# Tuning a minibinder against a bacterial CSD protein

The target is a CSD domain-containing protein from Actinomycetota, possibly just one domain of it.

Target sequence: MKTSKLKGIVKWFSPENGFGFIESEHGETGDIFVEYSSILMDGFKVLNKGQKVEFELDKDDRGSIAKKVMAIK

Starting binder: MSEIERIKYRLLLLLDLREDMEAMYEEYARKVEEDPENEGLIEMARMIKRAIRRAERYIRRYRRLLRRELRREAQ

Computed backbone of the complex, before any changes:
Amino acid sequence: MKTSKLKGIVKWFSPENGFGFIESEHGETGDIFVEYSSILMDGFKVLNKGQKVEFELDKDDRGSIAKKVMAIK
Amino acid sequence: MSEIERIKYRLLLLLDLREDMEAMYEEYARKVEEDPENEGLIEMARMIKRAIRRAERYIRRYRRLLRRELRREAQ
């Protein structure tokens, strides 16, 4: 069972370029990068500005990255 | 919704997205200035800049399309 999921709100997402950023609800500094391949949805993987999401936080040389991103209610 | 209204709506969405991406680019540009040897930050800034340029191309395309449709309706 995953117990370390974080919640956030999509700041913006560019469907044409396949990436965007999430603002975390958990007080992390800086925005969290999300790319198309990390979205767990069937069909069109599109996030909308203001969409609530759950995600796993990761880090690489670019900074904070969201993995296994899912839209939530 | 008319074709002109549809074009205007898509144009407004693109302009809003460009504004958001520009603000994000400025944040990453500052981070790069503070840590200029961080290749990850440089790459992120480059990605955002490319996305802005692509949005600008779409905006120009939709503006041309809008102008064409307005001329057609004026006839």

Every structure and binding outcome here comes from computation rather than experiment.

## Candidate 1: I4V + D16E + M24Y

Against the target, I4V + D16E + M24Y is predicted to perform far worse than the best design so far, the starting binder. On the binder's first helix, Ile4 has no steady target contact, Asp16 forms a salt bridge with target Lys49, and Met24 rests against target Trp12, Phe21 and Asp31. The variant cannot be placed reliably, and no single substitution can be blamed.

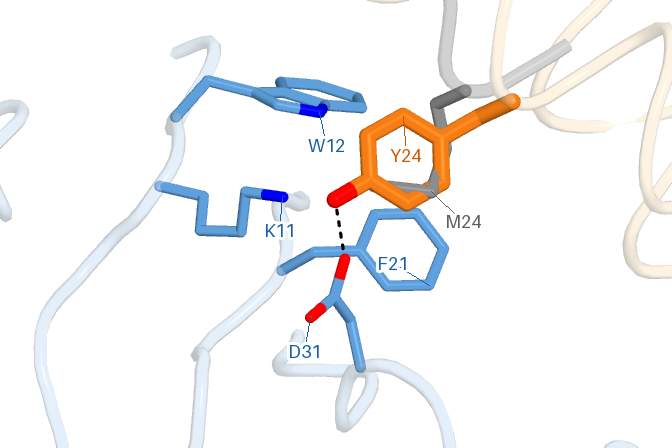
M24Y near target Trp12, Phe21 and Asp31, with the old side chain gray, the new one orange and target residues blue. These views use one predicted model apiece and draw its polar contacts as dashes; a bond that most other predictions lack is treated as absent in the text.

## Candidate 2: A51G

Computed scoring places A51G far below the best design so far. Ala51, on the second helix, sits against target Asn17 and Phe19. With glycine the binding position becomes uncertain, perhaps because losing the methyl group removes packing and loosens the helix.

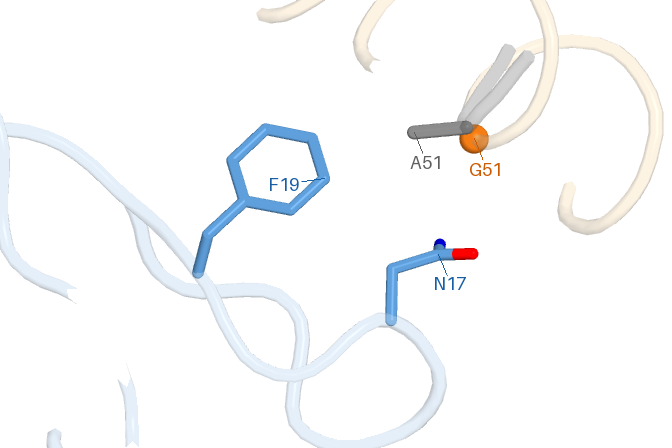
A51G beside target Asn17 and Phe19.

## Candidate 3: M24L + G40D + M47V

The set M24L + G40D + M47V is expected to underperform badly. On the second helix, Gly40 grazes target Asp61 and Arg62, while Met47 lies against target Phe19 and Phe33. No dependable complex emerges. Both methionines give way to shorter, branched side chains, which may not reach their aromatic partners.

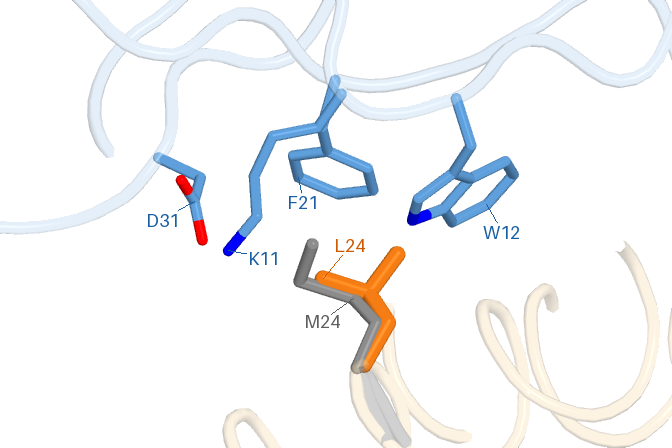
M24L laid onto the earlier design's pose, near target Trp12, Phe21 and Asp31.

## Candidate 4: M24Y

On its own, M24Y is predicted to perform worse than the best design so far. Tyr24 keeps methionine's contacts with target Trp12, Phe21 and Asp31 and adds a hydrogen bond to Asp31. A like-charge encounter between binder Glu27 and target Asp31 also disappears. These changes look favorable and do not explain the drop.

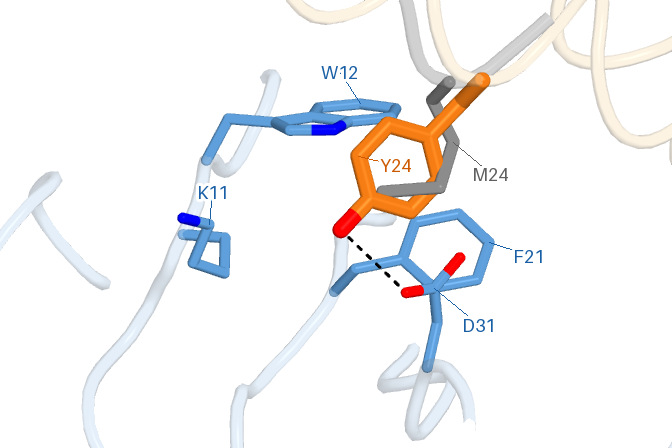
M24Y with target Lys11, Trp12, Phe21 and Asp31.

## Candidate 5: M47L

Scoring puts M47L far below the best design so far in predicted binding. Met47 spans target Phe19 and Phe33, whereas the leucine variant finds no convincing fit. Both residues are hydrophobic, so leucine's shorter reach or branched shape is the likelier problem.

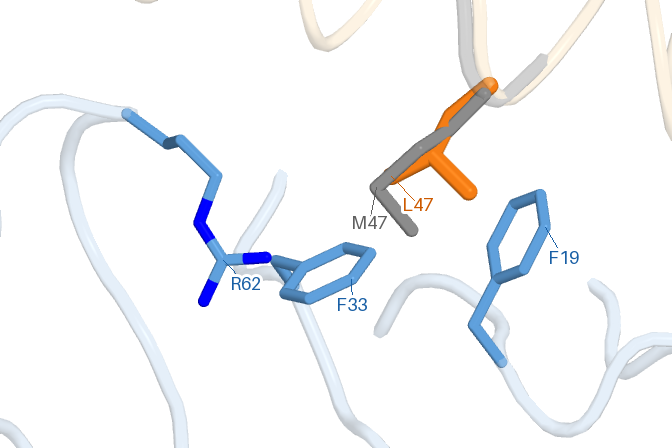
M47L near target Phe19, Phe33 and Arg62.

## Candidate 6: Y28F + M47G + A51G

Y28F + M47G + A51G is expected to fall far short of the best design so far. Tyr28, on the first helix, touches target Phe21, and phenylalanine retains a ring. The glycines, though, strip away side chains that meet target Phe19, and A51G is already costly alone. The modelled placement is unreliable.

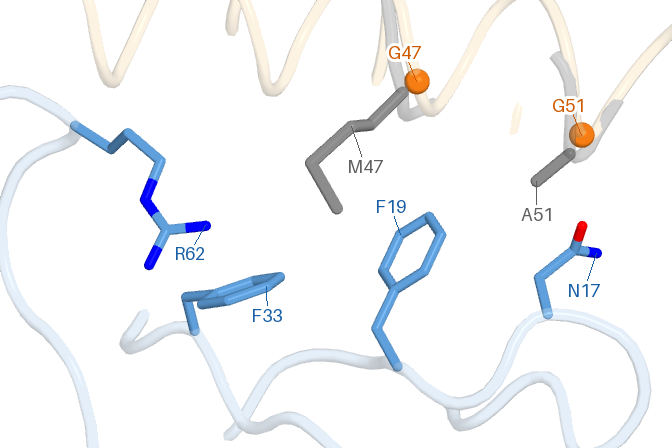
M47G and A51G laid onto the earlier design's pose, near target Asn17, Phe19 and Phe33.

## Candidate 7: L17W + Y28R + R54S

The L17W + Y28R + R54S variant is predicted to perform far worse. Binder Leu17 lies against target Trp12 and Ser14, while Arg54 touches target Glu16 and hydrogen-bonds to its backbone. Added bulk at 17, a charge beside target Phe21 or lost reach at 54 could each explain why no clear binding mode appears.

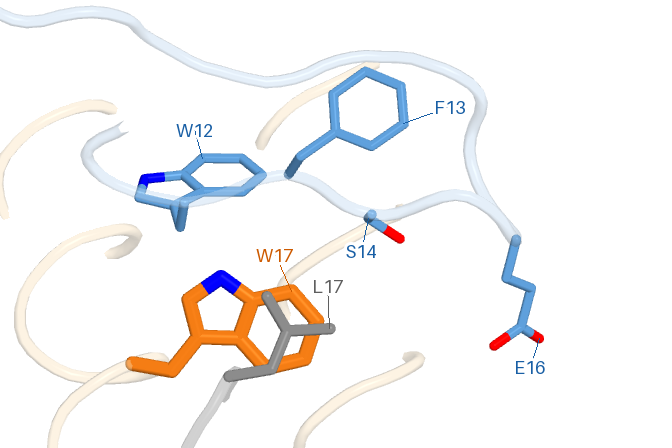
L17W beside target Trp12, Phe13, Ser14 and Glu16.

## Candidate 8: L17Y + A51T

Computed scoring leaves L17Y + A51T far below the best design so far, with its position on the target unresolved. Both side chains grow, so crowding is plausible near target Trp12 or Phe19. Threonine also suits a helix less well than alanine.

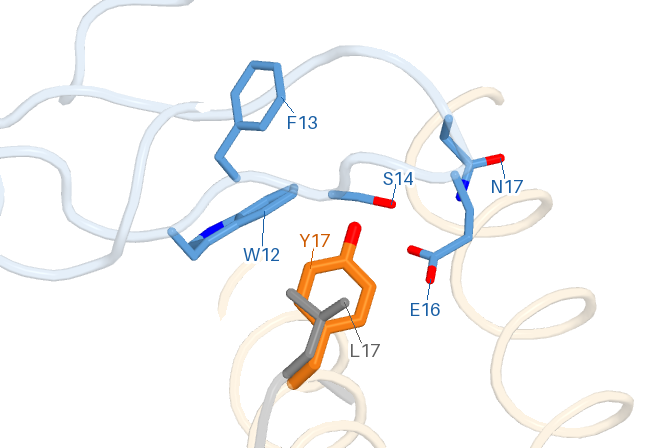
L17Y laid onto the earlier design's pose, near target Trp12, Ser14 and Asn17.

## Candidate 9: M24N + G40Q + M47Q

The set M24N + G40Q + M47Q is expected to underperform by a wide margin. Polar amides replace two methionines that cover the target's aromatic rings, and no trustworthy arrangement results. Burying amides without hydrogen-bond partners is costly, though Gln40 may also contribute.

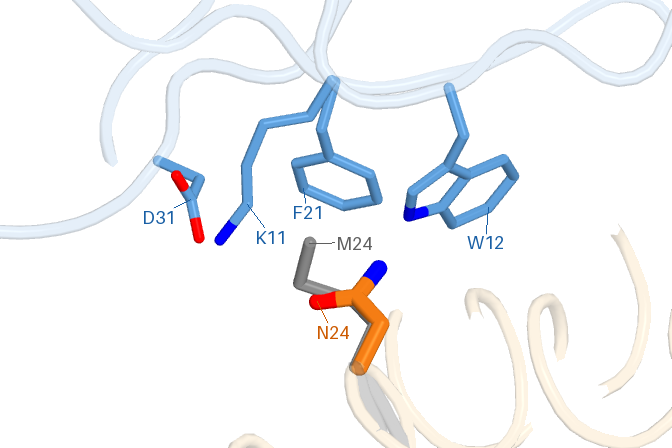
M24N laid onto the earlier design's pose, near target Trp12, Phe21 and Asp31.

## Candidate 10: G40A

Against the target, G40A is predicted to do worse than the best design so far. Gly40 only brushes target Asp61 and Arg62, yet adding a methyl group makes the docking uncertain. Space may be tight here, or the backbone may need glycine's flexibility.

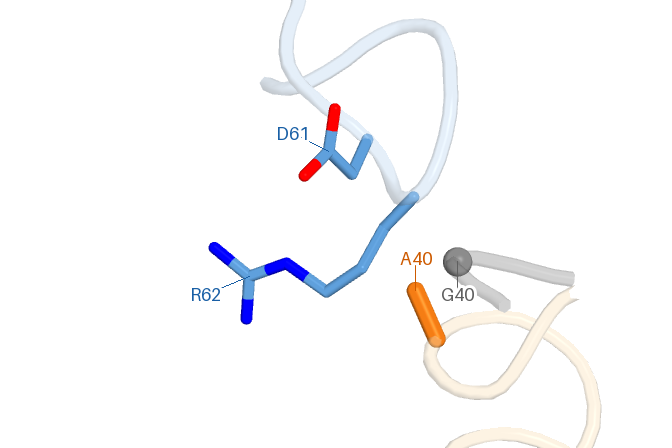
G40A near target Asp61 and Arg62.

## Candidate 11: M24R + Y58H

Computed scoring ranks M24R + Y58H far below the best design so far. Arginine could in principle pair with target Asp31, but it brings charge to the surface formed by target Trp12 and Phe21. Histidine shrinks the second-helix ring that leans on target Glu16. With no credible complex, the two effects cannot be separated.

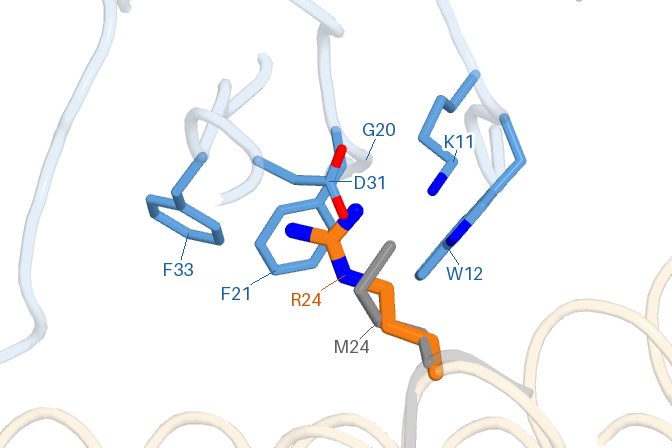
M24R laid onto the earlier design's pose, near target Trp12, Phe21, Asp31 and Phe33.

## Candidate 12: D16E + A51G

D16E + A51G is expected to underperform the best design so far. Glutamate lengthens the acid facing target Lys49, and glycine again removes the methyl beside target Phe19. The drop is smaller than with A51G alone, but neither variant docks dependably, so the contacts cannot say why.

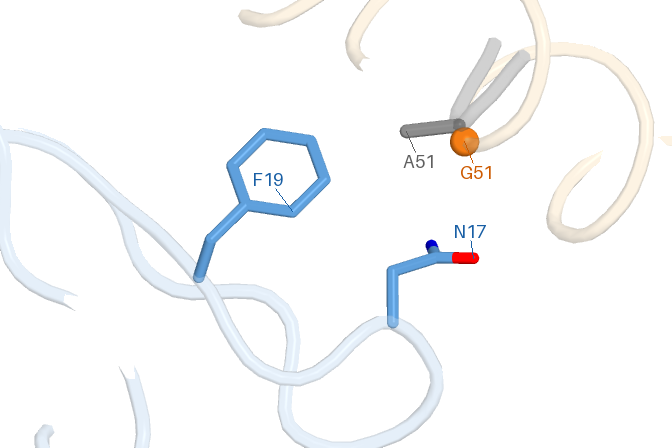
A51G next to target Asn17 and Phe19.

## Candidate 13: A55Q

A55Q is predicted to perform better than the best design so far and is carried forward. Ala55, on the second helix, has no steady target contact, while glutamine lightly reaches target Ser14, Glu16 and Asn17. Binder Arg10 also gains a salt bridge with target Glu16. A longer polar side chain seems to suit this polar edge, though the benefit may be partly indirect.

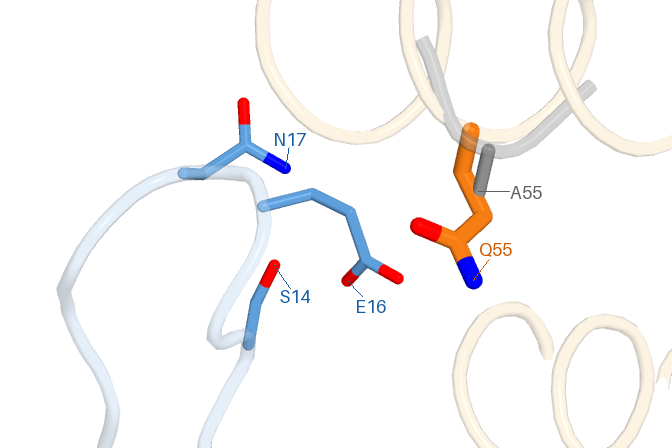
A55Q beside target Ser14, Glu16 and Asn17.

## Candidate 14: M24Y + M44I + A51Y

Computed scoring places M24Y + M44I + A51Y far below the best design so far, now the A55Q binder. Met44, on the second helix, nestles against target Phe21, Phe33 and Arg62. Isoleucine branches close to the backbone there, and Tyr51 puts a large ring in alanine's small space. Either might explain the lack of a well-defined complex, and Tyr24 may contribute.

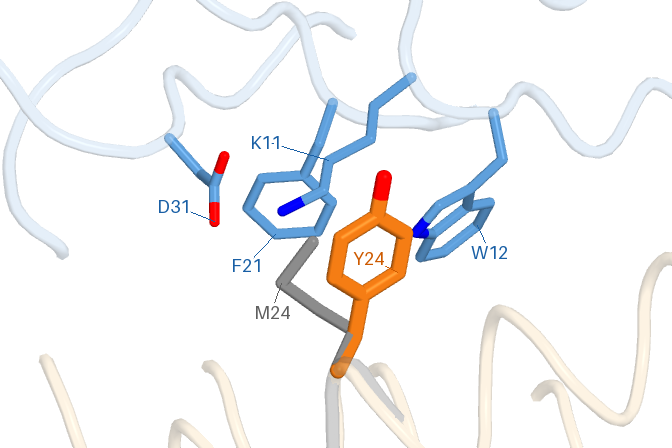
M24Y laid onto the earlier design's pose, near target Trp12, Phe21 and Asp31.

## Candidate 15: M24W

M24W is expected to underperform the best design so far. Tryptophan keeps methionine's partners and adds target Lys11. Target Asp31 gains a hydrogen bond from binder Tyr28 and a salt bridge from binder Lys31, and is no longer close to binder Glu27. Binder Leu17 also reaches target Phe13. These extra contacts do not account for the decline.

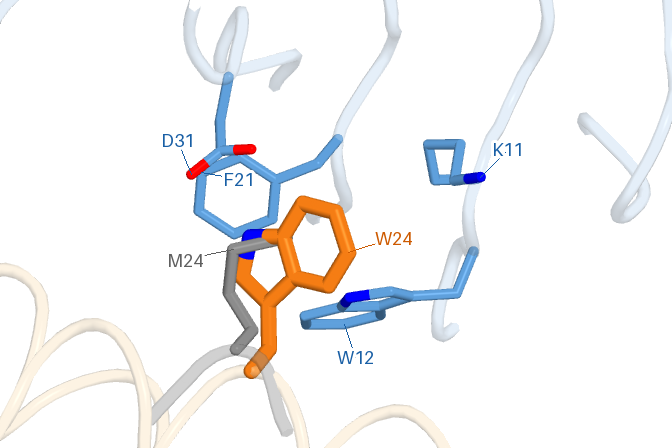
M24W against target Lys11, Trp12, Phe21 and Asp31.

## Candidate 16: E27L + M47F + I48L

E27L + M47F + I48L is predicted to perform on par with the best design so far and is not kept. Leu27 removes the like charge near target Asp31 and hardly touches it. Phe47 still meets target Phe19 and Phe33, suggesting that a ring can supply methionine's reach. Leu48 retains target Phe19 but loses isoleucine's contact with Phe21.

Elsewhere, binder Leu14, Met21 and Glu43 gain contacts with target Glu16, Asn17 and Arg62, respectively. Binder Asp16 loses its bridge to target Lys49, and Ala51 leaves target Asn17. Gains and losses may cancel.

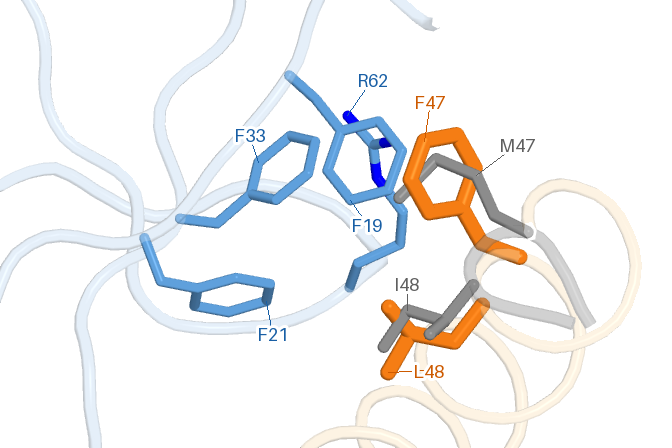
M47F and I48L near target Phe19, Phe21 and Phe33.

## Candidate 17: M24Y + R54N

Computed scoring places M24Y + R54N above the best design so far, and both join A55Q. Tyr24 again keeps methionine's partners and hydrogen-bonds to target Asp31, whose clash of charge with binder Glu27 disappears. Position 54 trades arginine's hydrogen bond to the target Glu16 backbone for asparagine's to target Asn17. Binder Leu17 picks up target Phe13.

M24Y alone sets the starting binder back, so its value may depend on Asn54 or Gln55. Alternatively, R54N may supply the whole gain.

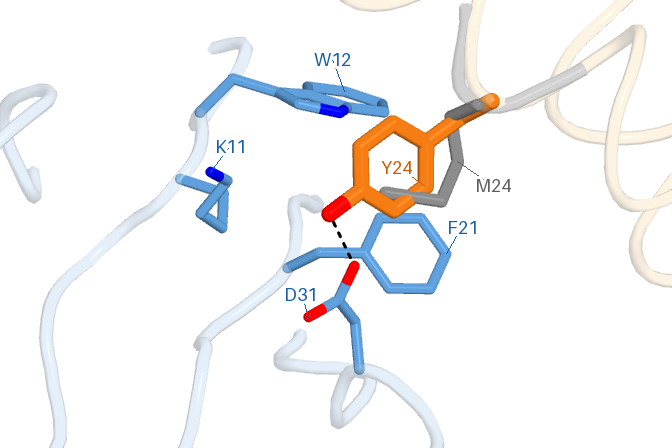
M24Y among target Lys11, Trp12, Phe21 and Asp31.

## Candidate 18: E27K + M44L + Y58V

The set E27K + M44L + Y58V is expected to outperform the best design so far, and all three are kept. Glu27 has no steady contact by now, whereas lysine forms a salt bridge with target Asp31. Leu44 preserves methionine's contacts with target Phe21, Phe33 and Arg62, and Val58 only skims target Glu16, where tyrosine rested.

Binder Tyr28 gains a hydrogen bond to target Asp31, while Leu17 loses target Phe13. Better pairing around Asp31 is a plausible cause, but no substitution is tested alone.

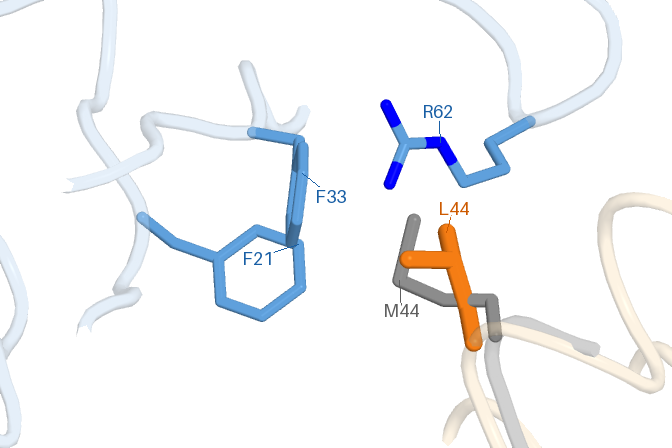
M44L against target Phe21, Phe33 and Arg62.

## Candidate 19: D20H

Against the target, D20H is predicted to perform worse than the best design so far and is dropped. Asp20, on the first helix, touches target Trp12 and forms a salt bridge with target Lys49. Histidine touches both but loses the salt bridge, suggesting that the negative charge matters.

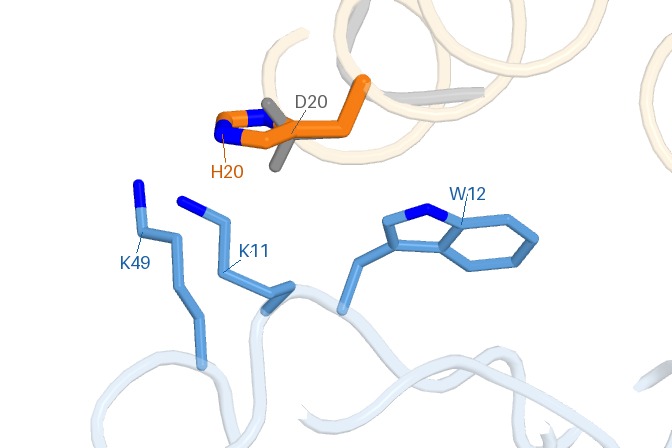
D20H beside target Lys11, Trp12 and Lys49.

## The resulting design

The overall best is candidate 18, carrying M24Y + E27K + M44L + R54N + A55Q + Y58V. It is predicted to bind far better than the starting binder, with a confidently modelled interface.

Final sequence: MSEIERIKYRLLLLLDLREDMEAYYEKYARKVEEDPENEGLIELARMIKRAIRNQERVIRRYRRLLRRELRREAQ

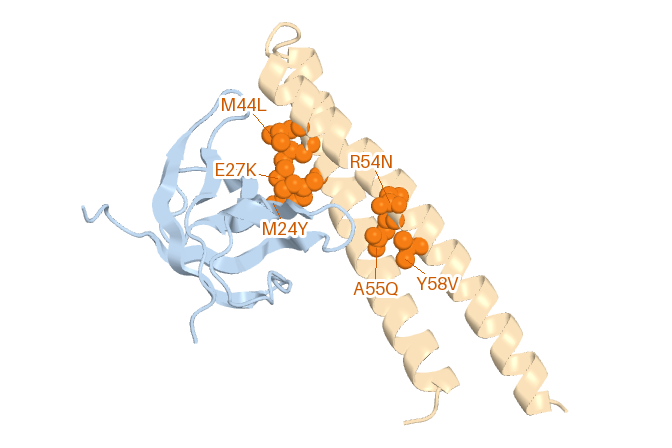
The whole final complex, with the target pale blue, the binder pale orange and side chains that differ from the start as orange spheres.

## What this target wants

The predictions favor hydrophobic cover for the aromatic residues on the target's strands: Trp12, Phe19, Phe21 and Phe33. Binder Leu17, Met21, Tyr24, Tyr28, Leu44, Met47, Ile48 and Ala51 provide it. Shape appears to matter, with methionine at 47 (or possibly phenylalanine), alanine at 51 and glycine at nearby 40.

Around that core, they favor complementary polar groups. Binder Asp16 and Asp20 pair with target Lys49, while Lys27 and the hydroxyls of Tyr24 and Tyr28 engage target Asp31. Near target Asn17, they favor Asn54, which hydrogen-bonds to it, and Gln55, whose benefit comes without a steady contact in the final model. Tyr24 appears in a better design only alongside these two.

The predictions argue against leucine at 47, glycine at 51, alanine at 40, tryptophan at 24 and histidine at 20. Large rings at 17 or 51 and amides in place of the core methionines also look unpromising, though they appear only in combinations. Extra contacts alone do not guarantee better predicted binding.